# Designing a small binder around one lysine on a phosphoesterase

A single lysine stands out on this patch of the target: it is the only positively charged side chain in a site otherwise made of greasy residues, a few polar ones and two acids. The target is a phosphoesterase from the Terrabacteria group, a kind of enzyme that cuts phosphate ester bonds, and the chain shown may be one domain of it. The binder is a 66-residue miniprotein. Everything here, structures and outcomes alike, comes from computer prediction; no assay has measured any of it.

Target sequence: MTNSQTFLVVSDIHGALSGAQAMEEAFSYHHADKILCLGDVLYHGPRNNLPSDYAPKEVITIMNTFKDKIIAVRGNCDAEVDQMVLNFPITADYNILFHGTHQIFMSHGHVYGPNNLPTLSAGDSFLSGHTHIPTAYEKDGILLLNPGSISLPKENHPRTYAIINEDGFTIYTLDHKQYMHTDWL

Starting binder sequence: MSEEFFYRLGIDYPGEENAEDMMLDLFEAFLDFKYENGLDEDEALEKFKDSEENKKIVDKFLKKYQ

Predicted complex (target, then binder):
């Protein structure tokens, strides 16, 4: 029997209103059950340009409407004060969850990363953000997954999000077209 | 929750009626302050408490709700 839950995966919103709105739209479009938020929600950070639609107050309002749906990890731009304005936990260094039998270790990517993985078993997935670069590939029996940034893409990628379901990990552009995909191992 | 936020910024809690709007404005100003001055969170919290940016927002809300 398959687990039919659908997870929406977003990362690196960085206070951009259009990023939060795109998350909201993608959640509805895919009939998602949960949101996996990989951090860097409200603050753009010293190494990023200010998003043209930077509006942290409005981002807070949108994110809080999803308080019961979001499972989050702390990004390098997320601070303790950010937790005080968000109505869901954002301070975890990592979370471990499952889609069916597939273990997913989610972390922002600034501590653990593709070159500094936590202890994982063959067939597990490492899900991260931070780089703003969408990825979906296998290395040494581990899936290395990144939804890209829904707000501030890098290396000439579009703005993206991802969906986790029984078919695997699929990265979409904001117009809901498939950009990258991998099956579960 | 909201009371701790104001306490961390050295500001008297403005009452539940006004807290959310004031908190959001202060949070946005705090982020701008942190960025403009190149500070980490702890440094920003210490310096923002005494900043003109903080005072302007506190004064705005005190006048609005007199």
């Amino acid at each position: 029997m398959t687990n039919s839950q659908t997870f929406l995966v977003v990362s690196d919103i960085h206070g951009a209103l259009s990023g939060a709105q795109a998350m909201e739209e993608a959640f509805s479009y895919h009939h998602a059950d949960k949101i996996l938020c990989l951090g860097d929600v409200l603050y753009h950070g010293p190494r990023n340009n200010l998003p043209s639609d930077y509006a942290p107050k409005e981002v807070i309002t949108i994110m809080n409407t999803f308080k019961d749906k979001i499972i989050a990890v702390r990004g390098n731009c997320d601070a303790e004060v950010d937790q005080m304005v968000l109505n869901f936990p954002i301070t975890a260094d990592y979370n471990i969850l499952f889609h069916g039998t597939h273990q997913i270790f989610m972390s922002h990517g600034h501590v653990y990363g593709p070159n500094n993985l936590p202890t994982l078993s063959a067939g597990d997935s490492f899900l991260s953000g931070h780089t703003h670069i969408p990825t979906a590939y296998e290395k040494d029996g581990i899936l290395l997954l990144n939804p890209g940034s829904i707000s501030l893409p890098k290396e000439n990628h579009p703005r993206t999000y991802a969906i986790i379901n029984e078919d695997g990990f699929t990265i979409y552009t904001l117009d809901h077209k498939q950009y990258m995909h991998t099956d579960w191992l | 929750m909201s009371e701790e936020f104001f306490y961390r910024l050295g500001i008297d809690y403005p009452g539940e009626e006004n807290a959310e709007d004031m908190m959001l404005d202060l949070f946005e100003a705090f982020l701008d302050f942190k960025y403009e001055n190149g500070l980490d969170e702890d440094e920003a919290l210490e310096k923002f408490k005494d900043s003109e940016e903080n005072k302007k927002i506190v004064d705005k809300f005190l006048k609005k709700y007199q």

The lysine is K57. Around it on the target lie the helix residues P56, I60 and T61, a second helical stretch holding E80, V81, D82, M84 and V85, and loops that include L42, Y43, P46, L50 and Y54. The starting binder cannot be placed on this surface with confidence, so its contacts are unknown. Each design below changes the running best, which at first is the starting binder.

1. The first design carries two neighboring substitutions on the binder's helix 2, L24W and D25Y. Together they probably impair binding, so the running best stays as it is. W24 is much bulkier than leucine, and Y25 swaps a negative charge for an aromatic ring. Neither the old side chains nor the new ones have a trustworthy position against the target, so the contacts cannot say why the pair falls short or which member is responsible.

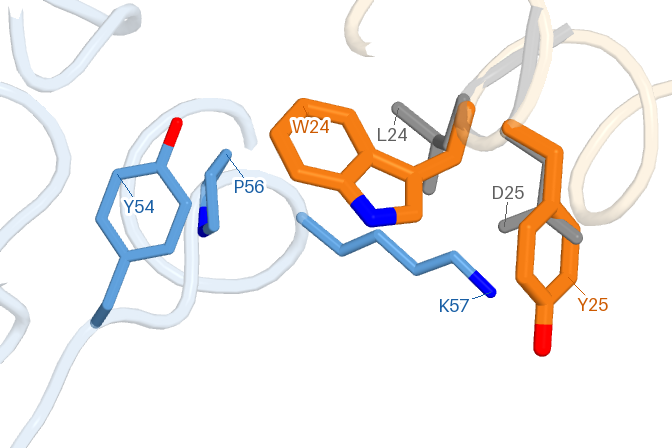
Close-up of L24W and D25Y, with the old side chains in gray, the new ones in orange and target residues Y54, P56 and K57 in blue; the old binder is laid onto the new pose. Here and below, any dashes link polar atoms that lie close in one sampled model; the text follows the consensus of the predictions, so the two can differ.

2. The next design pairs F5M, on helix 1, with E28Y, on helix 2. Built from the running best, it is predicted to be the weaker binder toward the target, and neither substitution is kept. F5M trades a flat ring for a flexible, still greasy chain, while E28Y gives up a negative charge for an aromatic ring. Again no reliable pose exists before or after, so the loss has no structural explanation and cannot be assigned to one position.

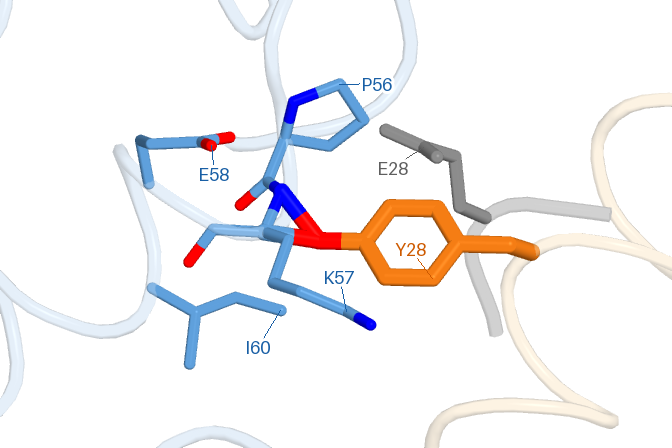
Close-up of E28Y, with target residues P56, K57, E58 and I60.

3. Three helix 2 substitutions come together here: L24Q, F30V and D32E. Binding to the target is what is examined, and the predicted result is a loss relative to the running best, which is left unchanged. L24Q makes a greasy position polar, F30V shrinks a ring to a small branched side chain, and D32E keeps the charge but lengthens its reach. With no dependable contacts to compare, the three effects cannot be separated.

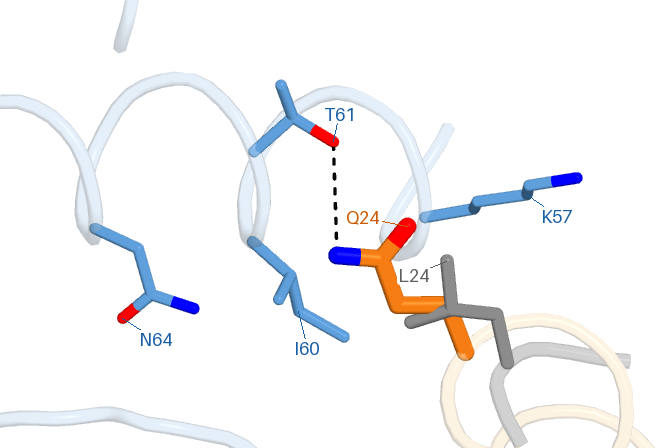
Close-up of L24Q, with target residues K57, I60, T61 and N64.

4. This design has one substitution, Y35H, toward the end of helix 2. With H35 in place, the interface with the target is predicted to bind better, and Y35H is carried forward. The old tyrosine had no reliable position. The histidine is modelled against the target's Y43 and H44. A plausible reason is that a smaller, more polar ring suits this aromatic, partly polar corner, though without an earlier pose the comparison is one-sided.

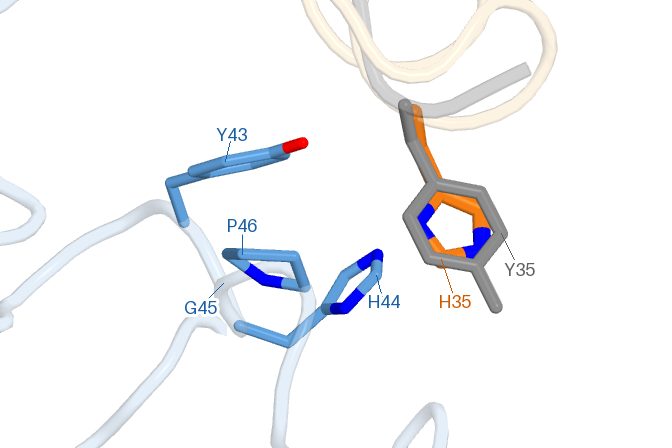
Close-up of Y35H, with target residues Y43, H44, G45 and P46.

5. E4Q on helix 1 and K34R on helix 2 are tried together. This variant is predicted to bind the target about as tightly as the running best, and neither substitution is carried forward. E4 had rested against the target's M84, and Q4 makes only slight contact there. R34 stays against Y43, just as K34 did, while the binder's R8 now lies against E80. The weakened contact and the new one may roughly offset each other.

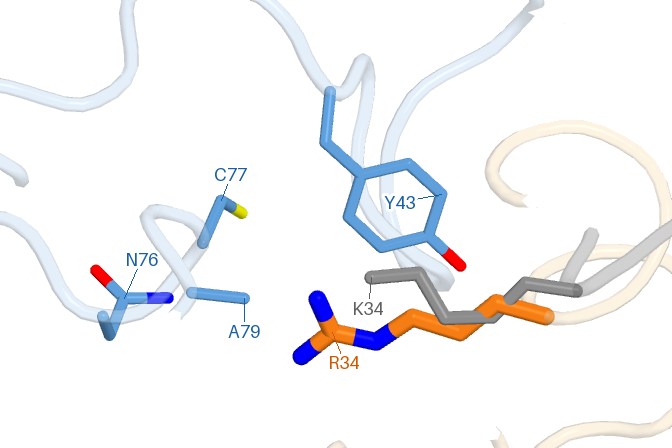
Close-up of K34R, with target residues Y43, N76, C77 and A79.

6. Here R8N on helix 1 joins F27K on helix 2. With both in place, the target is predicted to be engaged far worse than by the running best, and both are dropped. R8 had formed a salt bridge with the target's E80 and touched M84. F27 had sat among L42, I60, V81 and V85, beside D82. The variant has no reliable pose at all. One likely reason is that K27 brings a charge into a mostly greasy pocket, but losing R8's salt bridge could matter as well, and the two are not tested apart.

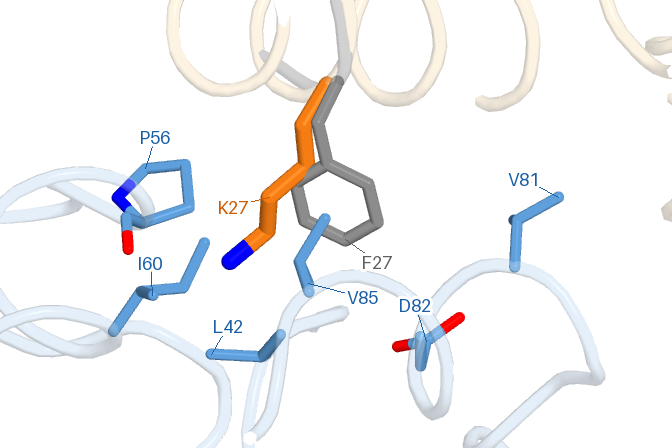
Close-up of F27K laid onto the earlier design's pose, with target residues L42, P56, I60, V81, D82 and V85.

7. The substitutions are F27Y and K34R on helix 2 and E41A on helix 3. As a set they probably improve binding, and all three join the running best. Y27 keeps the contacts with L42, I60, V81 and V85 and adds a hydrogen bond to D82. R34 holds the same place on Y43 that K34 did. E41 had touched A79 and hydrogen-bonded to the target's backbone at E80 and V81, yet its negative charge lay close to D82's; A41 gives up most of that contact and the repulsion with it. The gain may come from Y27 satisfying D82 while staying greasy enough for the pocket, but no single substitution can claim it.

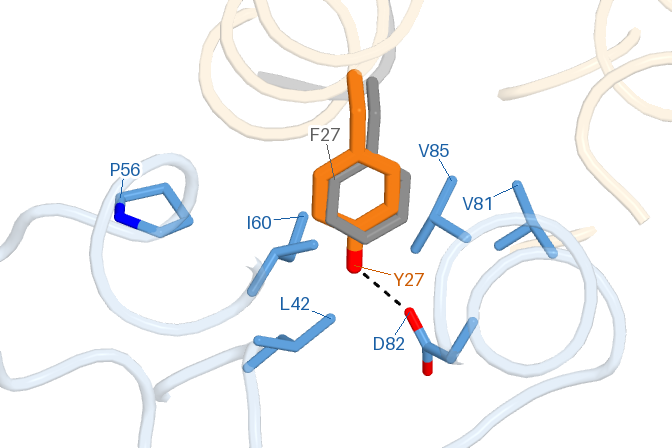
Close-up of F27Y, with target residues L42, P56, I60, V81, D82 and V85.

8. F30Y, on helix 2, is made alone. Built from the running best, the variant is predicted to be the stronger binder toward the target, and Y30 is kept. The credit belongs to this one position, but the contacts do not account for it: the ring lies against V81 before and after. The only other change, the binder's E4 coming near the like-charged E80, should if anything be unfavorable.

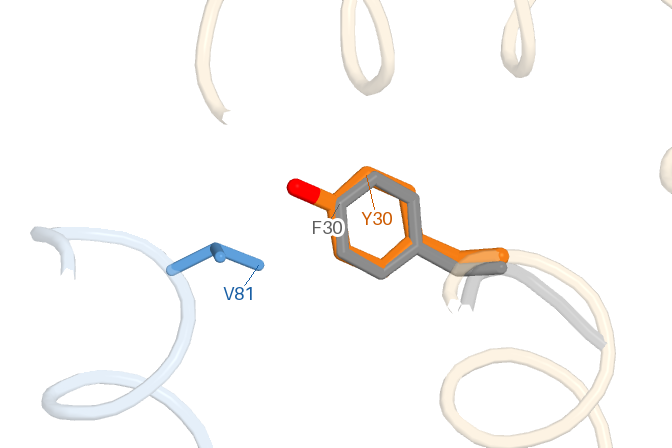
Close-up of F30Y, with target residue V81.

9. F5L on helix 1 is combined with E28Q on helix 2. Binding to the target is examined again, and the predicted result is a gain over the running best; both are carried forward. L5 keeps M84 but lets go of V81 and V85. Q28 loses E28's salt bridge with K57, though it still lies against K57 and now P56 too. Elsewhere Y27 reaches P56, H35 forms a hydrogen bond with Y43, and E4 moves away from E80, while S2 loses its contact with M84. The gain may reflect this wider resettling, since the direct exchanges look mixed, and the two substitutions are not separated.

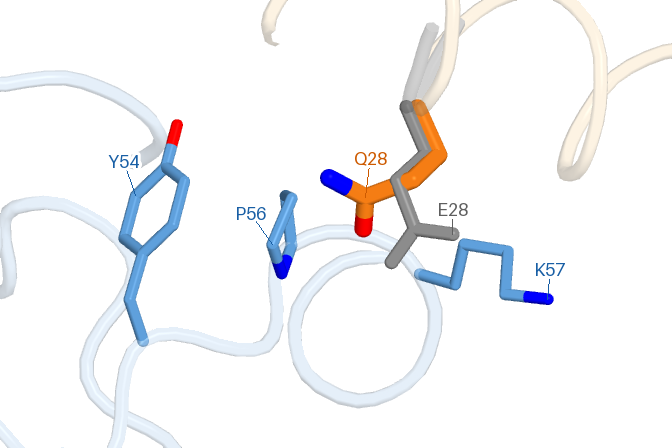
Close-up of E28Q, with target residues Y54, P56 and K57.

10. S2L changes the loop before helix 1. For this variant, the interface with the target is predicted to bind worse, and S2 stays. Serine and leucine alike make only slight contact with M84, so the contacts do not explain the loss. One possibility is that leucine's extra greasy surface finds nothing on the target to cover it.

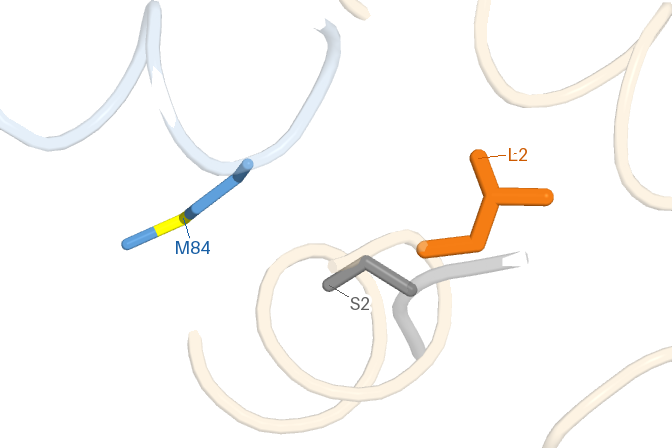
Close-up of S2L, with target residue M84.

11. L31I, on helix 2, exchanges one greasy side chain for another of the same size. This variant is predicted to bind the target more tightly than the running best, and I31 is kept. L31 had rested on Y43 and P56; I31 rests on Y43 and Y54, and S2 regains its contact with M84. Since size and polarity hardly change, the likely reason is shape: isoleucine branches closer to the backbone, which may fit better between the two tyrosines.

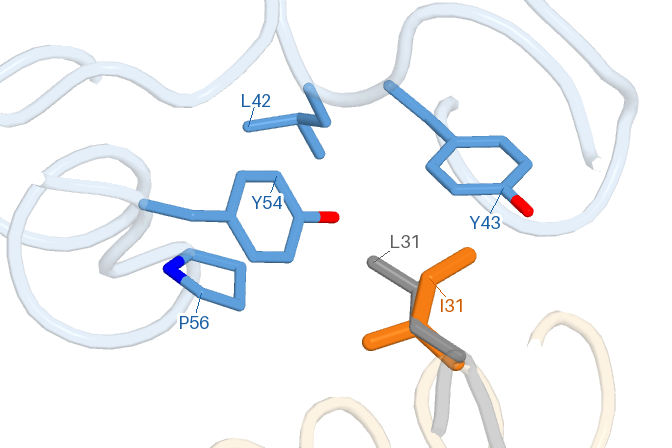
Close-up of L31I, with target residues L42, Y43, Y54 and P56.

12. D25I and H35F, both on helix 2, are made together. With them in place, the target is predicted to be engaged far worse than by the running best, and neither is kept. D25 had formed a salt bridge with K57, while I25 has no steady partner. H35 had hydrogen-bonded to Y43 and rested on Y43, P46 and L50, whereas F35 touches only H44. I31 also loses Y54. Both substitutions remove polar partners that their greasy replacements cannot supply, a likely reason for the drop, though the share of each is unknown.

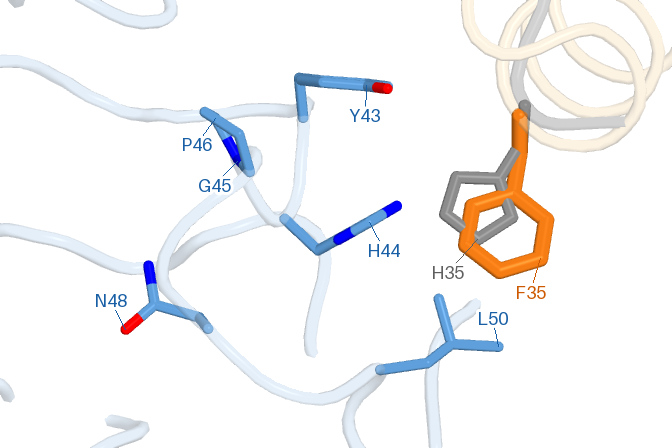
Close-up of H35F, with target residues Y43, H44, G45, P46, N48 and L50.

13. This design joins R34E, on helix 2, to L39R, in the loop that follows. Together they probably impair binding by a wide margin, and the running best stands. R34 had lain against Y43, and L39 had only brushed P46; the variant has no reliable pose. The likelier culprit is R34E, which replaces a long, positively charged side chain with a shorter, negative one where a real contact existed, but L39R cannot be cleared.

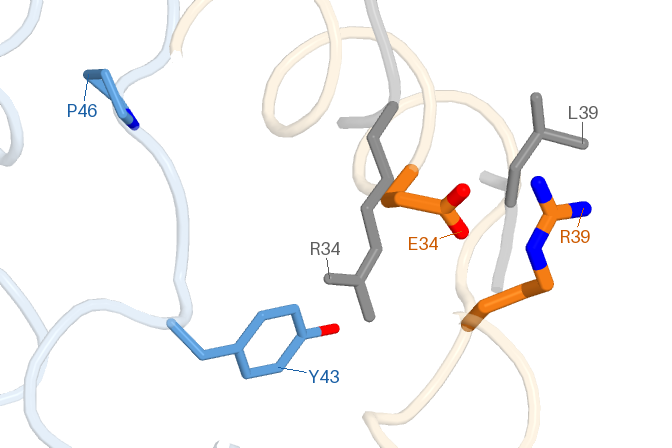
Close-up of R34E and L39R, with target residues Y43 and P46.

14. S2I in the first loop, Y27R on helix 2 and L45N on helix 3 arrive together. Built from the running best, the variant is predicted to be by far the weaker binder toward the target, and none of the three is kept. S2 had rested on M84, and L45 had lightly touched V81 and M84. Y27 had the most to lose, with L42, P56, I60, V81 and V85 around it and a hydrogen bond to D82. No dependable pose remains. Putting a charged arginine in that greasy pocket is a probable cause, even with D82 nearby, but the other two changes may contribute.

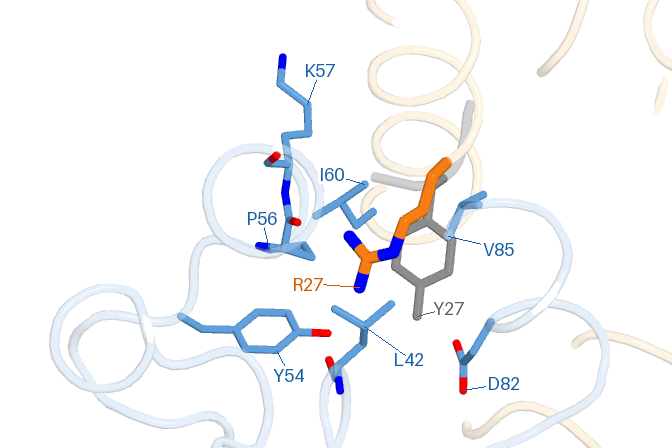
Close-up of Y27R laid onto the earlier design's pose, with target residues L42, Y54, P56, K57, I60, D82 and V85.

15. L24F and D25E on helix 2 are combined with A41M on helix 3. Binding to the target is examined once more, and the predicted result is a large loss relative to the running best, which is unchanged. F24 still covers K57 and I60, as L24 did. M41 gains contact with C77, D78 and A79, and H35 hydrogen-bonds to the backbone of N48. But E25 loses the salt bridge with K57, and Q28 loses its contact there too. Glutamate has aspartate's charge on a longer chain, so the change in length may be what costs the K57 pairing, though three substitutions share the result.

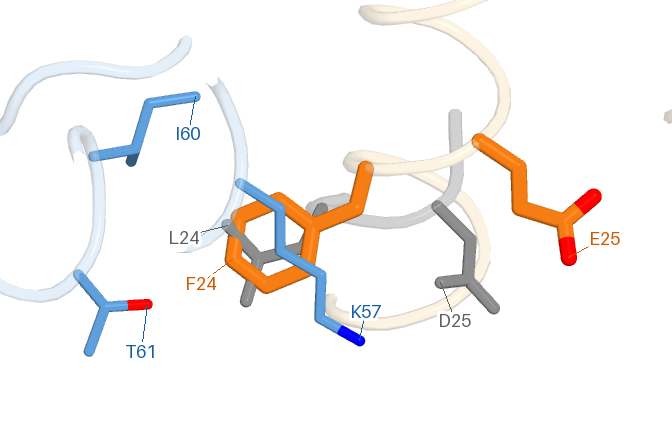
Close-up of L24F and D25E, with target residues K57, I60 and T61.

16. L39F sits in the loop between helices 2 and 3. For this variant, the interface with the target is predicted to bind no differently, and L39 is retained. Leucine and phenylalanine both make only glancing contact with P46, so a larger ring probably has little to act on here.

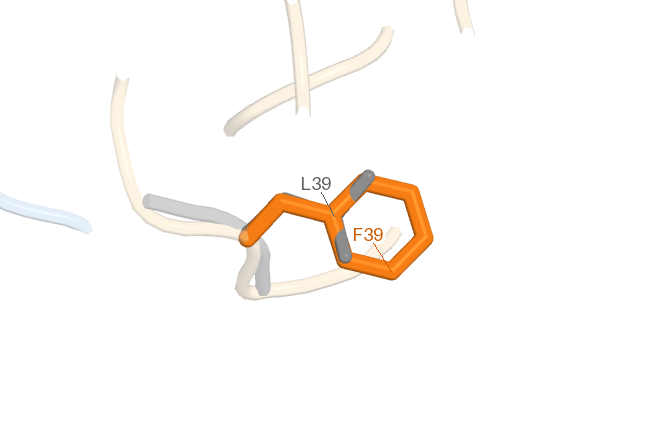
Close-up of L39F; no target residue is close enough to be drawn.

The overall best is the design that gained L31I. It differs from the starting binder by F5L, F27Y, E28Q, F30Y, L31I, K34R, Y35H and E41A, is predicted to bind far better, and has a confidently modelled interface.

Final binder sequence: MSEELFYRLGIDYPGEENAEDMMLDLYQAYIDFRHENGLDADEALEKFKDSEENKKIVDKFLKKYQ

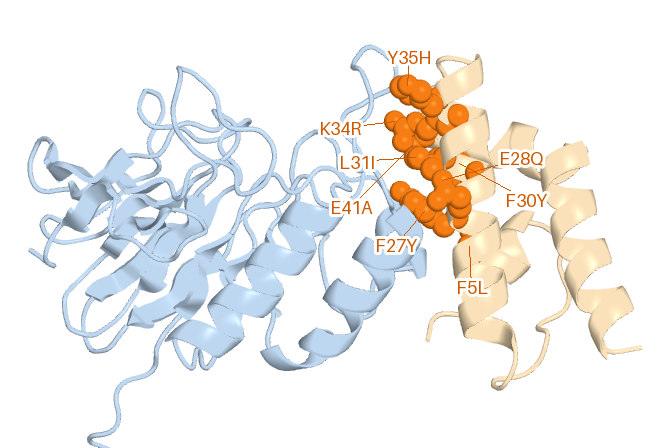
The whole final complex, with the target in pale blue, the binder in pale orange and the side chains that differ from the start as orange spheres.

What does this target want from a binder? The predictions favor a helix that is greasy along its contact face but carries a few well-placed polar groups. Position 27 is the center: an aromatic side chain fills the pocket of L42, I60, V81 and V85, tyrosine can also reach D82, and both designs with a positive charge there fared badly, though never alone. At 25, aspartate pairs with K57; tyrosine, isoleucine and glutamate all appeared in losing combinations. Leucine at 24 covers K57 and I60, and its replacements also came only in losing company.

Near Y43, the predictions favor histidine at 35 and isoleucine at 31, each supported by a substitution made alone. Position 34 accepts lysine or arginine, while glutamate there is best avoided, with the caveat that it was tried alongside L39R. Tyrosine at 30 is favored over phenylalanine for reasons the contacts do not show. On helix 1, R8 is worth keeping for its salt bridge with E80. At the edges, a greasier residue at 2 brings no predicted benefit, and position 39 matters little between leucine and phenylalanine. The broad advice is to match the two acids and the lysine with suitable partners, keep charges out of the greasy pocket, and not expect added bulk to help by itself.